The target is an isochorismatase from Actinomycetes, possibly just one domain of it.

Target sequence: MDDIPTSLDQLIDQIRETLGSPNEPLAADDDLFTAGLDSIRLMHLTDRWAQAGATVDPMALLDEPTPAGFWDALQGASKTT

Starting minibinder sequence: SLKEMRKELARILSPIAEEFLKRMKVKFKRKFPEIEEAFKSGEISEEEFRRRRKKAEKEEEAHENFYKDLLDFIKSL

Modelled complex:
Amino acid sequence: MDDIPTSLDQLIDQIRETLGSPNEPLAADDDLFTAGLDSIRLMHLTDRWAQAGATVDPMALLDEPTPAGFWDALQGASKTT
Amino acid sequence: SLKEMRKELARILSPIAEEFLKRMKVKFKRKFPEIEEAFKSGEISEEEFRRRRKKAEKEEEAHENFYKDLLDFIKSL
């Protein structure tokens, strides 16, 4: 099972799970820090992607901390073979 | 060693966190006047102005808290 989301909707599901709010609405342009994403949860999420082979630039994540911004950062992520 | 790894993480992370705190301050310094100008120009209603201002205030507080917590974590390493 691949832990790297293949769609924005899958990413949003992952983020809601990480926030502990899997049933709360989360829009693509919602501010994730306002939604409760702290540094520990962010590190957990990025570790999950890294373990699955995707290394995301942390500056890109912090520059636009929304699901859409995270999705864009994932599209530019370094992949390992 | 664990002690040396924690020191190296702190050395790498501190300037990144400080830089993003600076960027956050610049972003919100621009955002509030932009909302005010949209209201004064008639582009948005008073209700939309209040909604955007309150949303921006919550975002600023959340971003500040995020970076303060990150910096506190780094200092604890």
């Amino acid at each position: 099972m691949d832990d790297i989301p293949t769609s924005l909707d899958q990413l949003i599901d992952q983020i809601r799970e990480t926030l502990g709010s899997p049933n709360e609405p989360l829009a693509a342009d919602d501010d994730l820090f306002t939604a409760g994403l702290d540094s520990i949860r962010l590190m957990h999420l990025t570790d999950r992607w890294a373990q699955a082979g995707a290394t995301v630039d942390p500056m890109a994540l912090l520059d636009e901390p929304t699901p859409a911004g995270f999705w864009d950062a994932l599209q530019g992520a370094s992949k390992t073979t | 060693s664990l002690k040396e790894m924690r020191k190296e993480l702190a050395r790498i992370l501190s300037p990144i966190a400080e830089e993003f705190l600076k960027r956050m301050k610049v972003k919100f310094k621009r955002k509030f006047p932009e909302i005010e100008e949209a209201f004064k120009s008639g582009e948005i209603s008073e209700e939309e102005f209040r909604r955007r201002r309150k949303k921006a205030e919550k975002e600023e507080e959340a971003h500040e808290n995020f970076y303060k917590d990150l910096l506190d974590f780094i200092k604890s390493l």

All structures and outcomes here come from computed predictions, not from measurements.

Q: Would the E59Y mutant be predicted to bind the target more weakly than the starting design, or more strongly?

A: More weakly, most likely. E59, in the binder's second helix, rests against target D31, bringing like charges together. Tyrosine keeps that contact without the charge, and binder Y67 gains a hydrogen bond to the backbone of target L62. Both changes look helpful, so the contacts do not explain the decline.

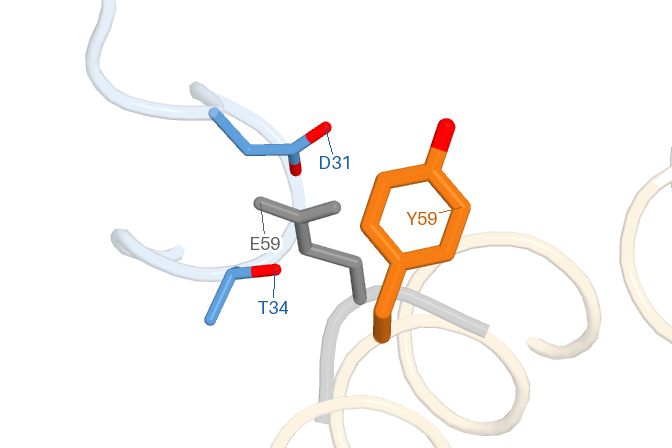
E59Y beside target D31 and T34, with the old side chain in gray, the new one in orange and target residues in blue. Throughout, dashed lines are the polar contacts of just the one model drawn; the text counts only contacts that most of the models share.

Q: If you tried Y67W in the binder, what outcome for binding would you anticipate?

A: A predicted decline. Y67, also in the second helix, only grazes target F33 and L62. Tryptophan sits more firmly against L62 but no longer touches F33. The larger ring may fit this edge of the hydrophobic patch less well.

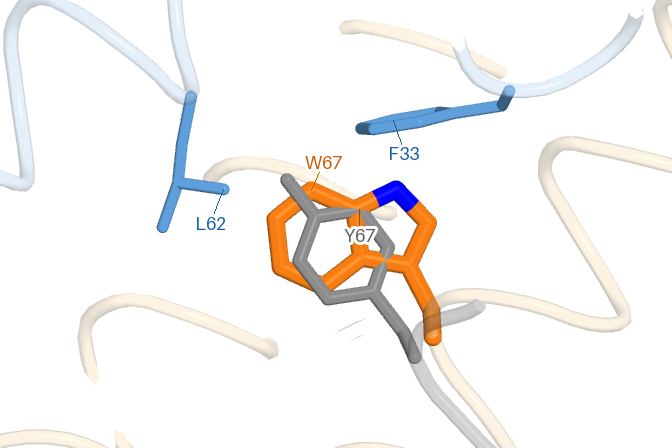
Y67W with target F33 and L62.

Q: Could you assess whether H63V makes this a better or a worse binder?

A: A far worse one, by prediction. Binder H63, in the second helix, hydrogen-bonds to target D31 and lies against D31, F33 and P65. With valine, the complex has no reliable placement. Valine cannot form a side-chain hydrogen bond, which suggests that D31 needs a polar partner here.

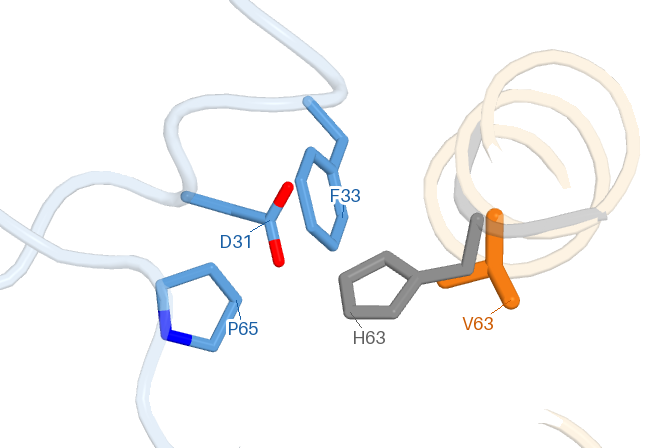
H63V with target D31, F33 and P65.

Q: Does K58R strengthen the binder's predicted hold on the target?

A: No, it is expected to stay about the same. K58, in the second helix, only brushes target T34, and so does arginine. One long, positive side chain replaces another at the rim of the interface.

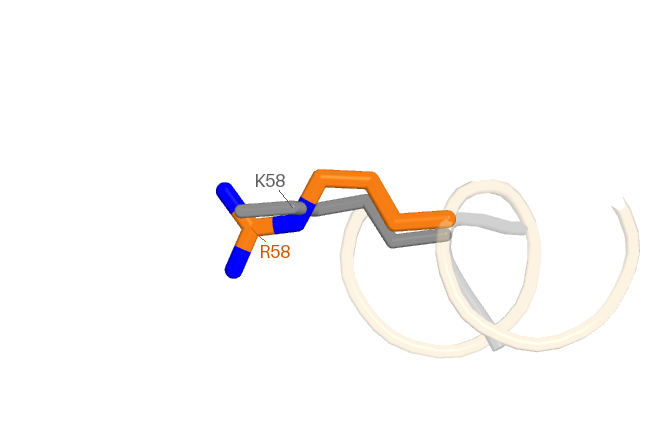
K58R, with no target residue near enough to be drawn.

Q: Would a mutant with K58S and H63K be predicted to bind more weakly than the running best, or more strongly?

A: Far more weakly, most likely. No dependable binding arrangement emerges. Binder K58 had little contact to lose, whereas H63 met target D31, F33 and P65. Lysine could in principle pair with D31 but may be too long and flexible to replace the ring. Position 63 is the likelier cause, although neither substitution is tested alone.

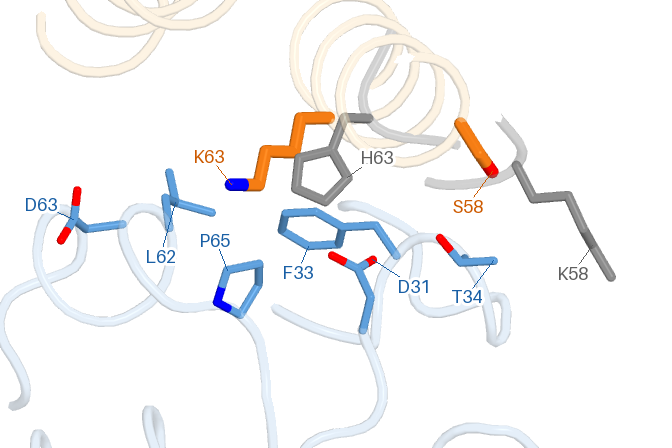
H63K and K58S with target D31, F33, T34 and P65 among the nearby residues.

Q: If you tried E59H together with H63F, what would you anticipate for binding?

A: A large predicted decline. Both original binder residues touch target D31, and the mutant cannot be placed on the target with confidence. Phenylalanine keeps a ring at 63 but cannot supply the hydrogen bond to D31. That is a plausible cause, though E59H may contribute.

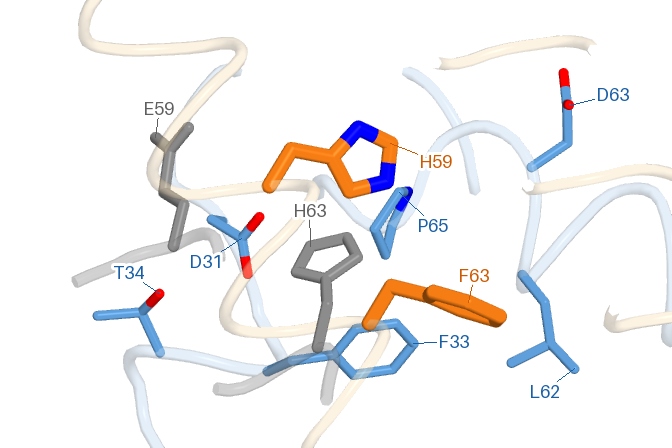
E59H and H63F near target D31, F33, T34 and P65.

Q: Can you judge whether K3R yields a better or a worse binder?

A: Neither; predicted binding stays comparable. Position 3 lies near the start of the binder's first helix, where neither lysine nor arginine makes lasting contact with the target.

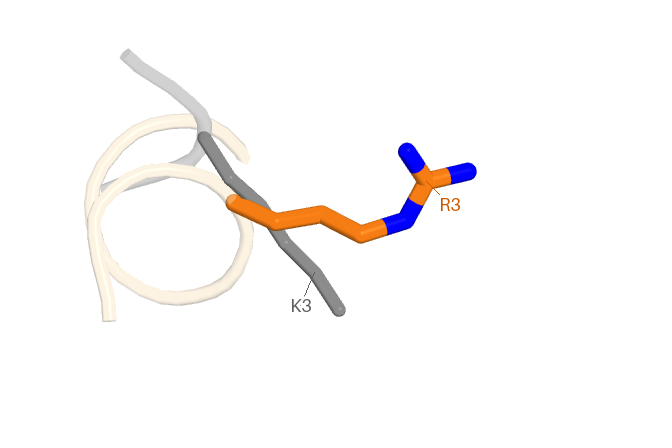
K3R, with no target residue close enough to show.

Q: Does E59D strengthen predicted binding to the target?

A: Yes, the modelled binding is stronger. Like glutamate, aspartate at binder position 59 lies against target D31, with their negative charges close together, but it adds a hydrogen bond to target T34. The shorter side chain probably holds its carboxylate at a better distance for that hydroxyl. E59D is carried forward in the new running best.

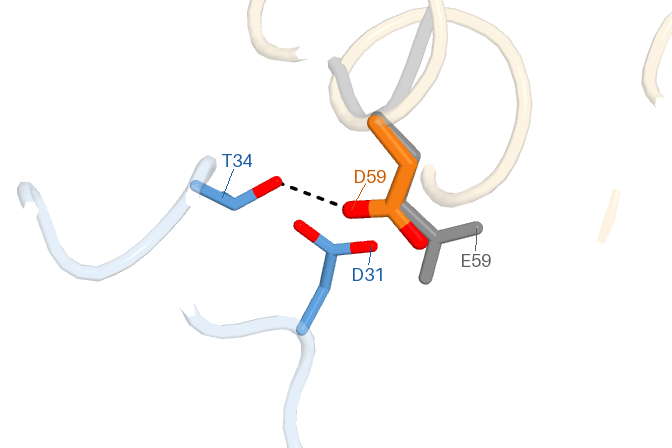
E59D with target D31 and T34.

Q: Would the mutant combining F66Y and L70Q be expected to bind more weakly than the running best, or more strongly?

A: Far more weakly, by prediction. F66, in the binder's second helix, nestles among target F33, D38, S39, L42 and L62, while L70, one turn along, rests on S39. The mutant finds no convincing fit. A hydroxyl may crowd the largely hydrophobic pocket, and glutamine makes its border more polar, but the two effects cannot be separated.

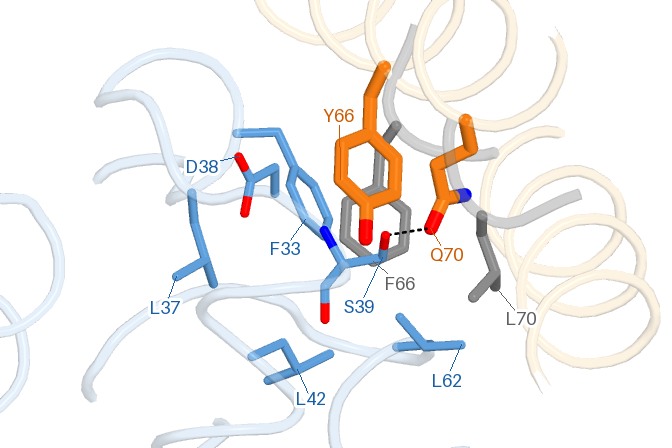
F66Y and L70Q with target F33, L37, D38, S39, L42 and L62.

Q: What would you anticipate for binding if you tried L70E?

A: A predicted decline. Glutamate keeps leucine's contact with target S39 and adds a hydrogen bond to it. Binder L9 also reaches target M43, but binder F66 loses contact with target L42. The new bond may not repay the cost of placing a charge here and disturbing the neighboring phenylalanine.

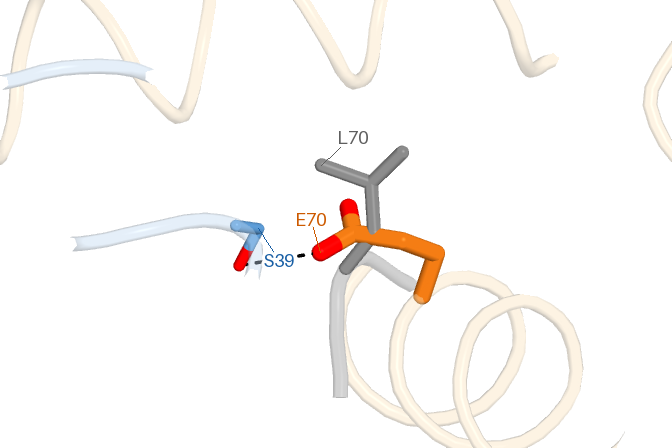
L70E with target S39.

Q: Could you assess whether A62L turns this into a better or a worse binder?

A: A much worse binder, according to the prediction. A62, in the binder's second helix, tucks its methyl group against target F33 and T34. With leucine there, no trustworthy complex is found. The helix probably comes too close to the target to leave room for a larger side chain.

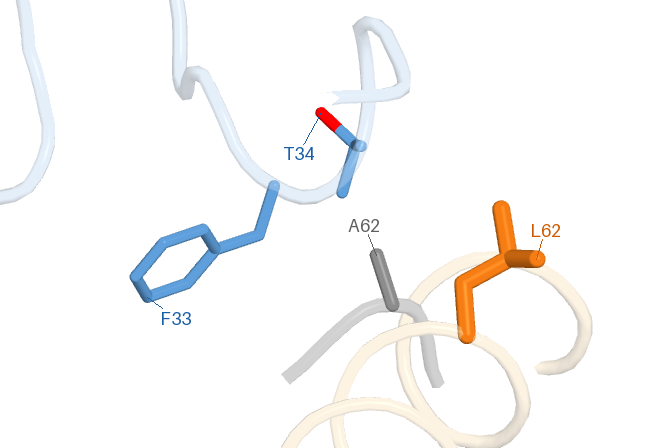
A62L with target F33 and T34.

Q: Do K58V and A62P together strengthen predicted binding?

A: No, it is computed to be far weaker. Valine still skims target T34, and proline keeps alanine's contacts with target F33 and T34. Binder R51 even gains a salt bridge to target D29, binder K55 bonds to the D29 backbone, and binder H63 settles against target D31. These contacts do not account for the drop. Proline may strain the helix, since it lacks a backbone amide hydrogen, but it is not tested apart from K58V.

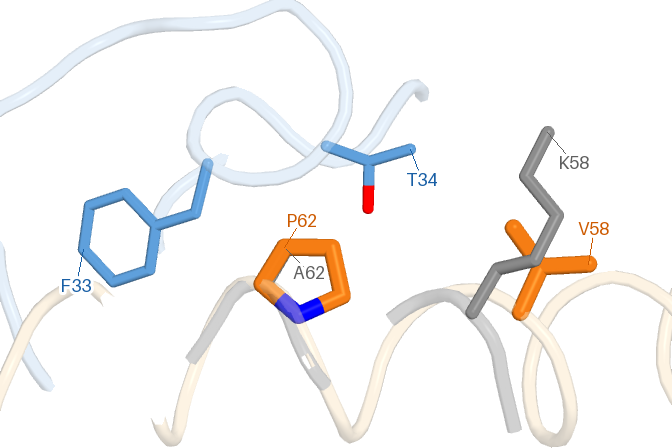
A62P and K58V with target F33 and T34.

Q: Would the F20L mutant be predicted to bind more weakly than the running best, or more strongly?

A: Probably neither; the two are roughly equal. F20, in the binder's first helix, lies against target M59 and L62, while leucine keeps only the M59 contact. A smaller hydrophobic side chain appears sufficient here. The running best keeps F20.

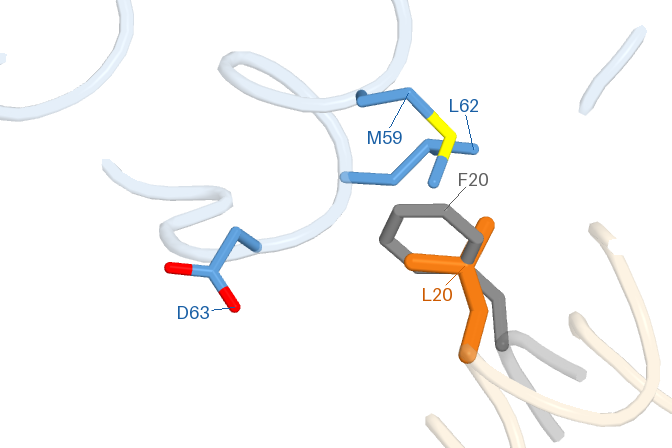
F20L with target M59, L62 and D63.

Q: If you tried I16T, what outcome for binding would you anticipate?

A: A predicted decline. I16, in the first helix, touches target M59 only lightly, and threonine has no steady contact at all. The binder shifts on the target, and its L9 meets target M43. Isoleucine may help seat the helix in a way that the smaller, more polar threonine cannot.

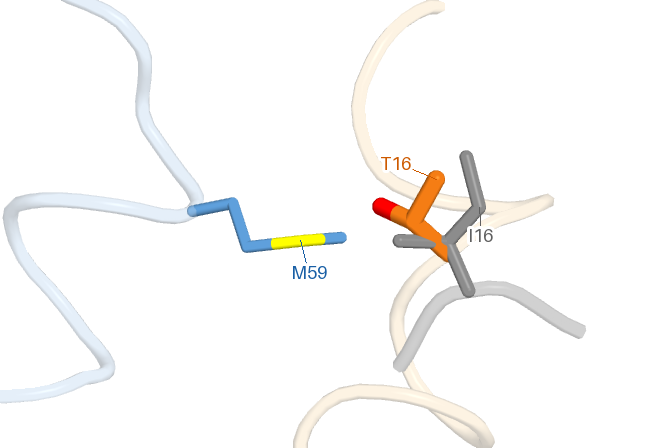
I16T with target M59.

Q: Can you judge whether H63N combined with F73V makes a better or a worse binder?

A: A far better binder, by prediction. Asparagine at binder position 63 keeps histidine's hydrogen bond to target D31 and its contact with F33, while giving up P65. Farther along the second helix, F73 only grazes target M43 in the running best, whereas valine rests against target I40. The first helix adjusts too: binder E19 and R23 now touch target M59, and binder F20 trades M59 for target F33.

The smaller side chains may let both helices settle more snugly, but neither substitution can be credited alone. Both join E59D in the new running best.

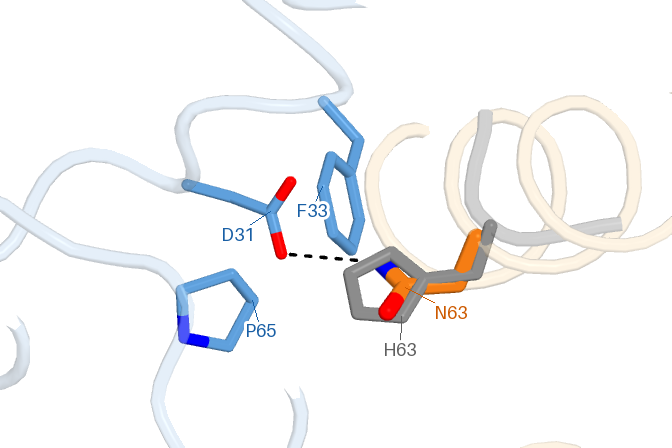
H63N with target D31, F33 and P65.

Q: Does the pairing of D59N with D69R strengthen predicted binding?

A: No, it is expected to become much weaker, and the binder's position on the target turns uncertain. Binder D59 hydrogen-bonds to target T34, and D69, in the second helix, bonds to both the backbone and side chain of target S39. Asparagine removes the like-charge pairing with target D31 but may change the T34 bond. Arginine cannot accept hydrogen bonds as a carboxylate does, so losing the hold on S39 is a plausible cause, though either substitution could be responsible.

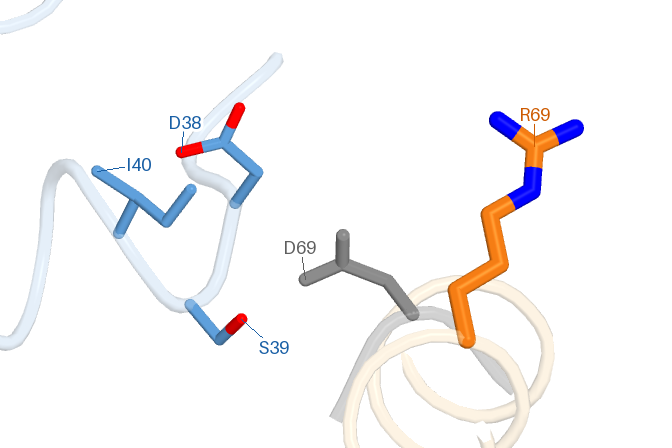
D69R with target D38, S39 and I40, the mutant being overlaid on the earlier design's pose.

Q: Would the L70R mutant be predicted to bind more weakly than the running best, or more strongly?

A: Far more weakly, most likely. Binder L70 rests on target S39, and with arginine the complex has no dependable arrangement. Glutamate also did worse here, as did glutamine alongside F66Y, which suggests that the site prefers a nonpolar side chain to either charge.

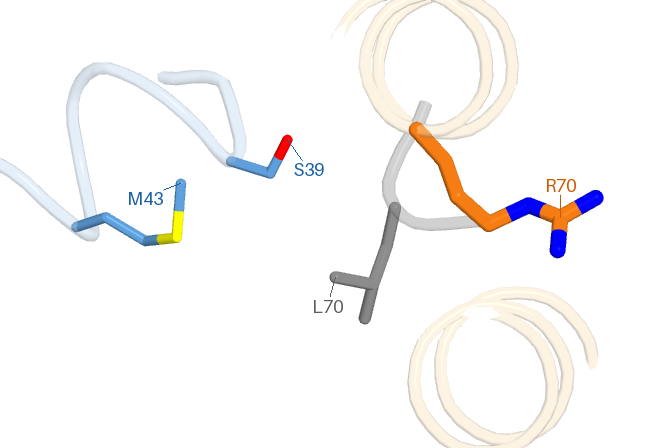
L70R with target S39 and M43.

Q: If you tried S45N, what would you anticipate for binding?

A: Essentially no predicted change. Position 45 lies in a loop of the binder, and neither serine nor asparagine makes sustained contact with the target.

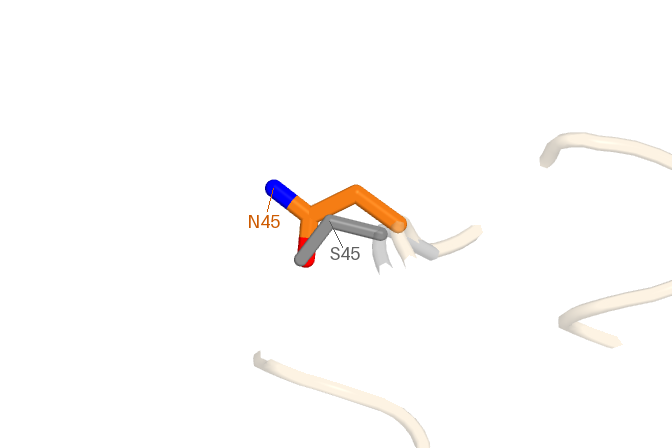
S45N, with no target residue near enough to appear.

The best design overall carries E59D, H63N and F73V. It is predicted to bind far better than the starting design, and its interface is modelled with confidence.

Final sequence: SLKEMRKELARILSPIAEEFLKRMKVKFKRKFPEIEEAFKSGEISEEEFRRRRKKAEKDEEANENFYKDLLDVIKSL

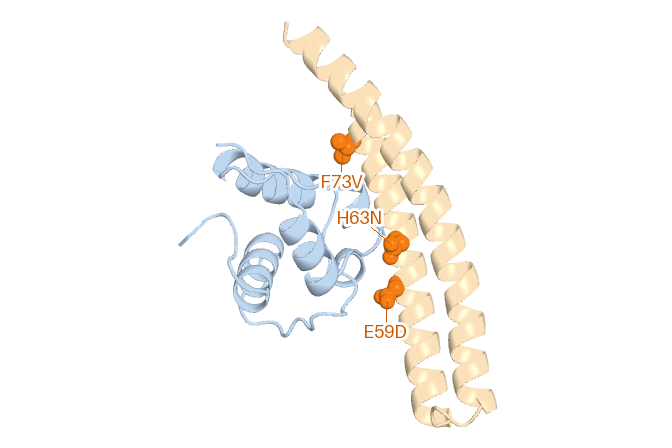
The whole final complex, with the target in pale blue, the binder in pale orange and the side chains that differ from the start as orange spheres.

Q: What does this target want from a binder?

A: The predictions favor a hydrophobic center flanked by short hydrogen-bonding side chains, mostly on the binder's second helix. F66 fills the pocket formed by target F33, D38, S39, L42 and L62. Around it, they favor a small alanine at 62 against target F33 and T34, and a nonpolar leucine at 70 over target S39. Valine at 73 meets target I40, though its benefit is seen only together with H63N.

The favored polar residues are aspartate at 59 for target T34, asparagine or histidine at 63 for target D31, and aspartate at 69 for target S39. On the first helix, hydrophobic I16 meets target P58, and F20 meets target F33 and L62, with leucine tolerated at 20 in an earlier design. Binder E19 and R23 lie against target M59, R23 forms a salt bridge with target D63, and binder K27 bonds to the D63 backbone.

The predictions argue against bulky rings at binder position 59, extra bulk at 62, valine at 63, tryptophan at 67, either charge at 70 and threonine at 16. Proline at 62, lysine or phenylalanine at 63, tyrosine at 66 and arginine at 69 are suspect too, although each appears only in a double mutant. Conservative substitutions at 3, 45 and 58 make little predicted difference.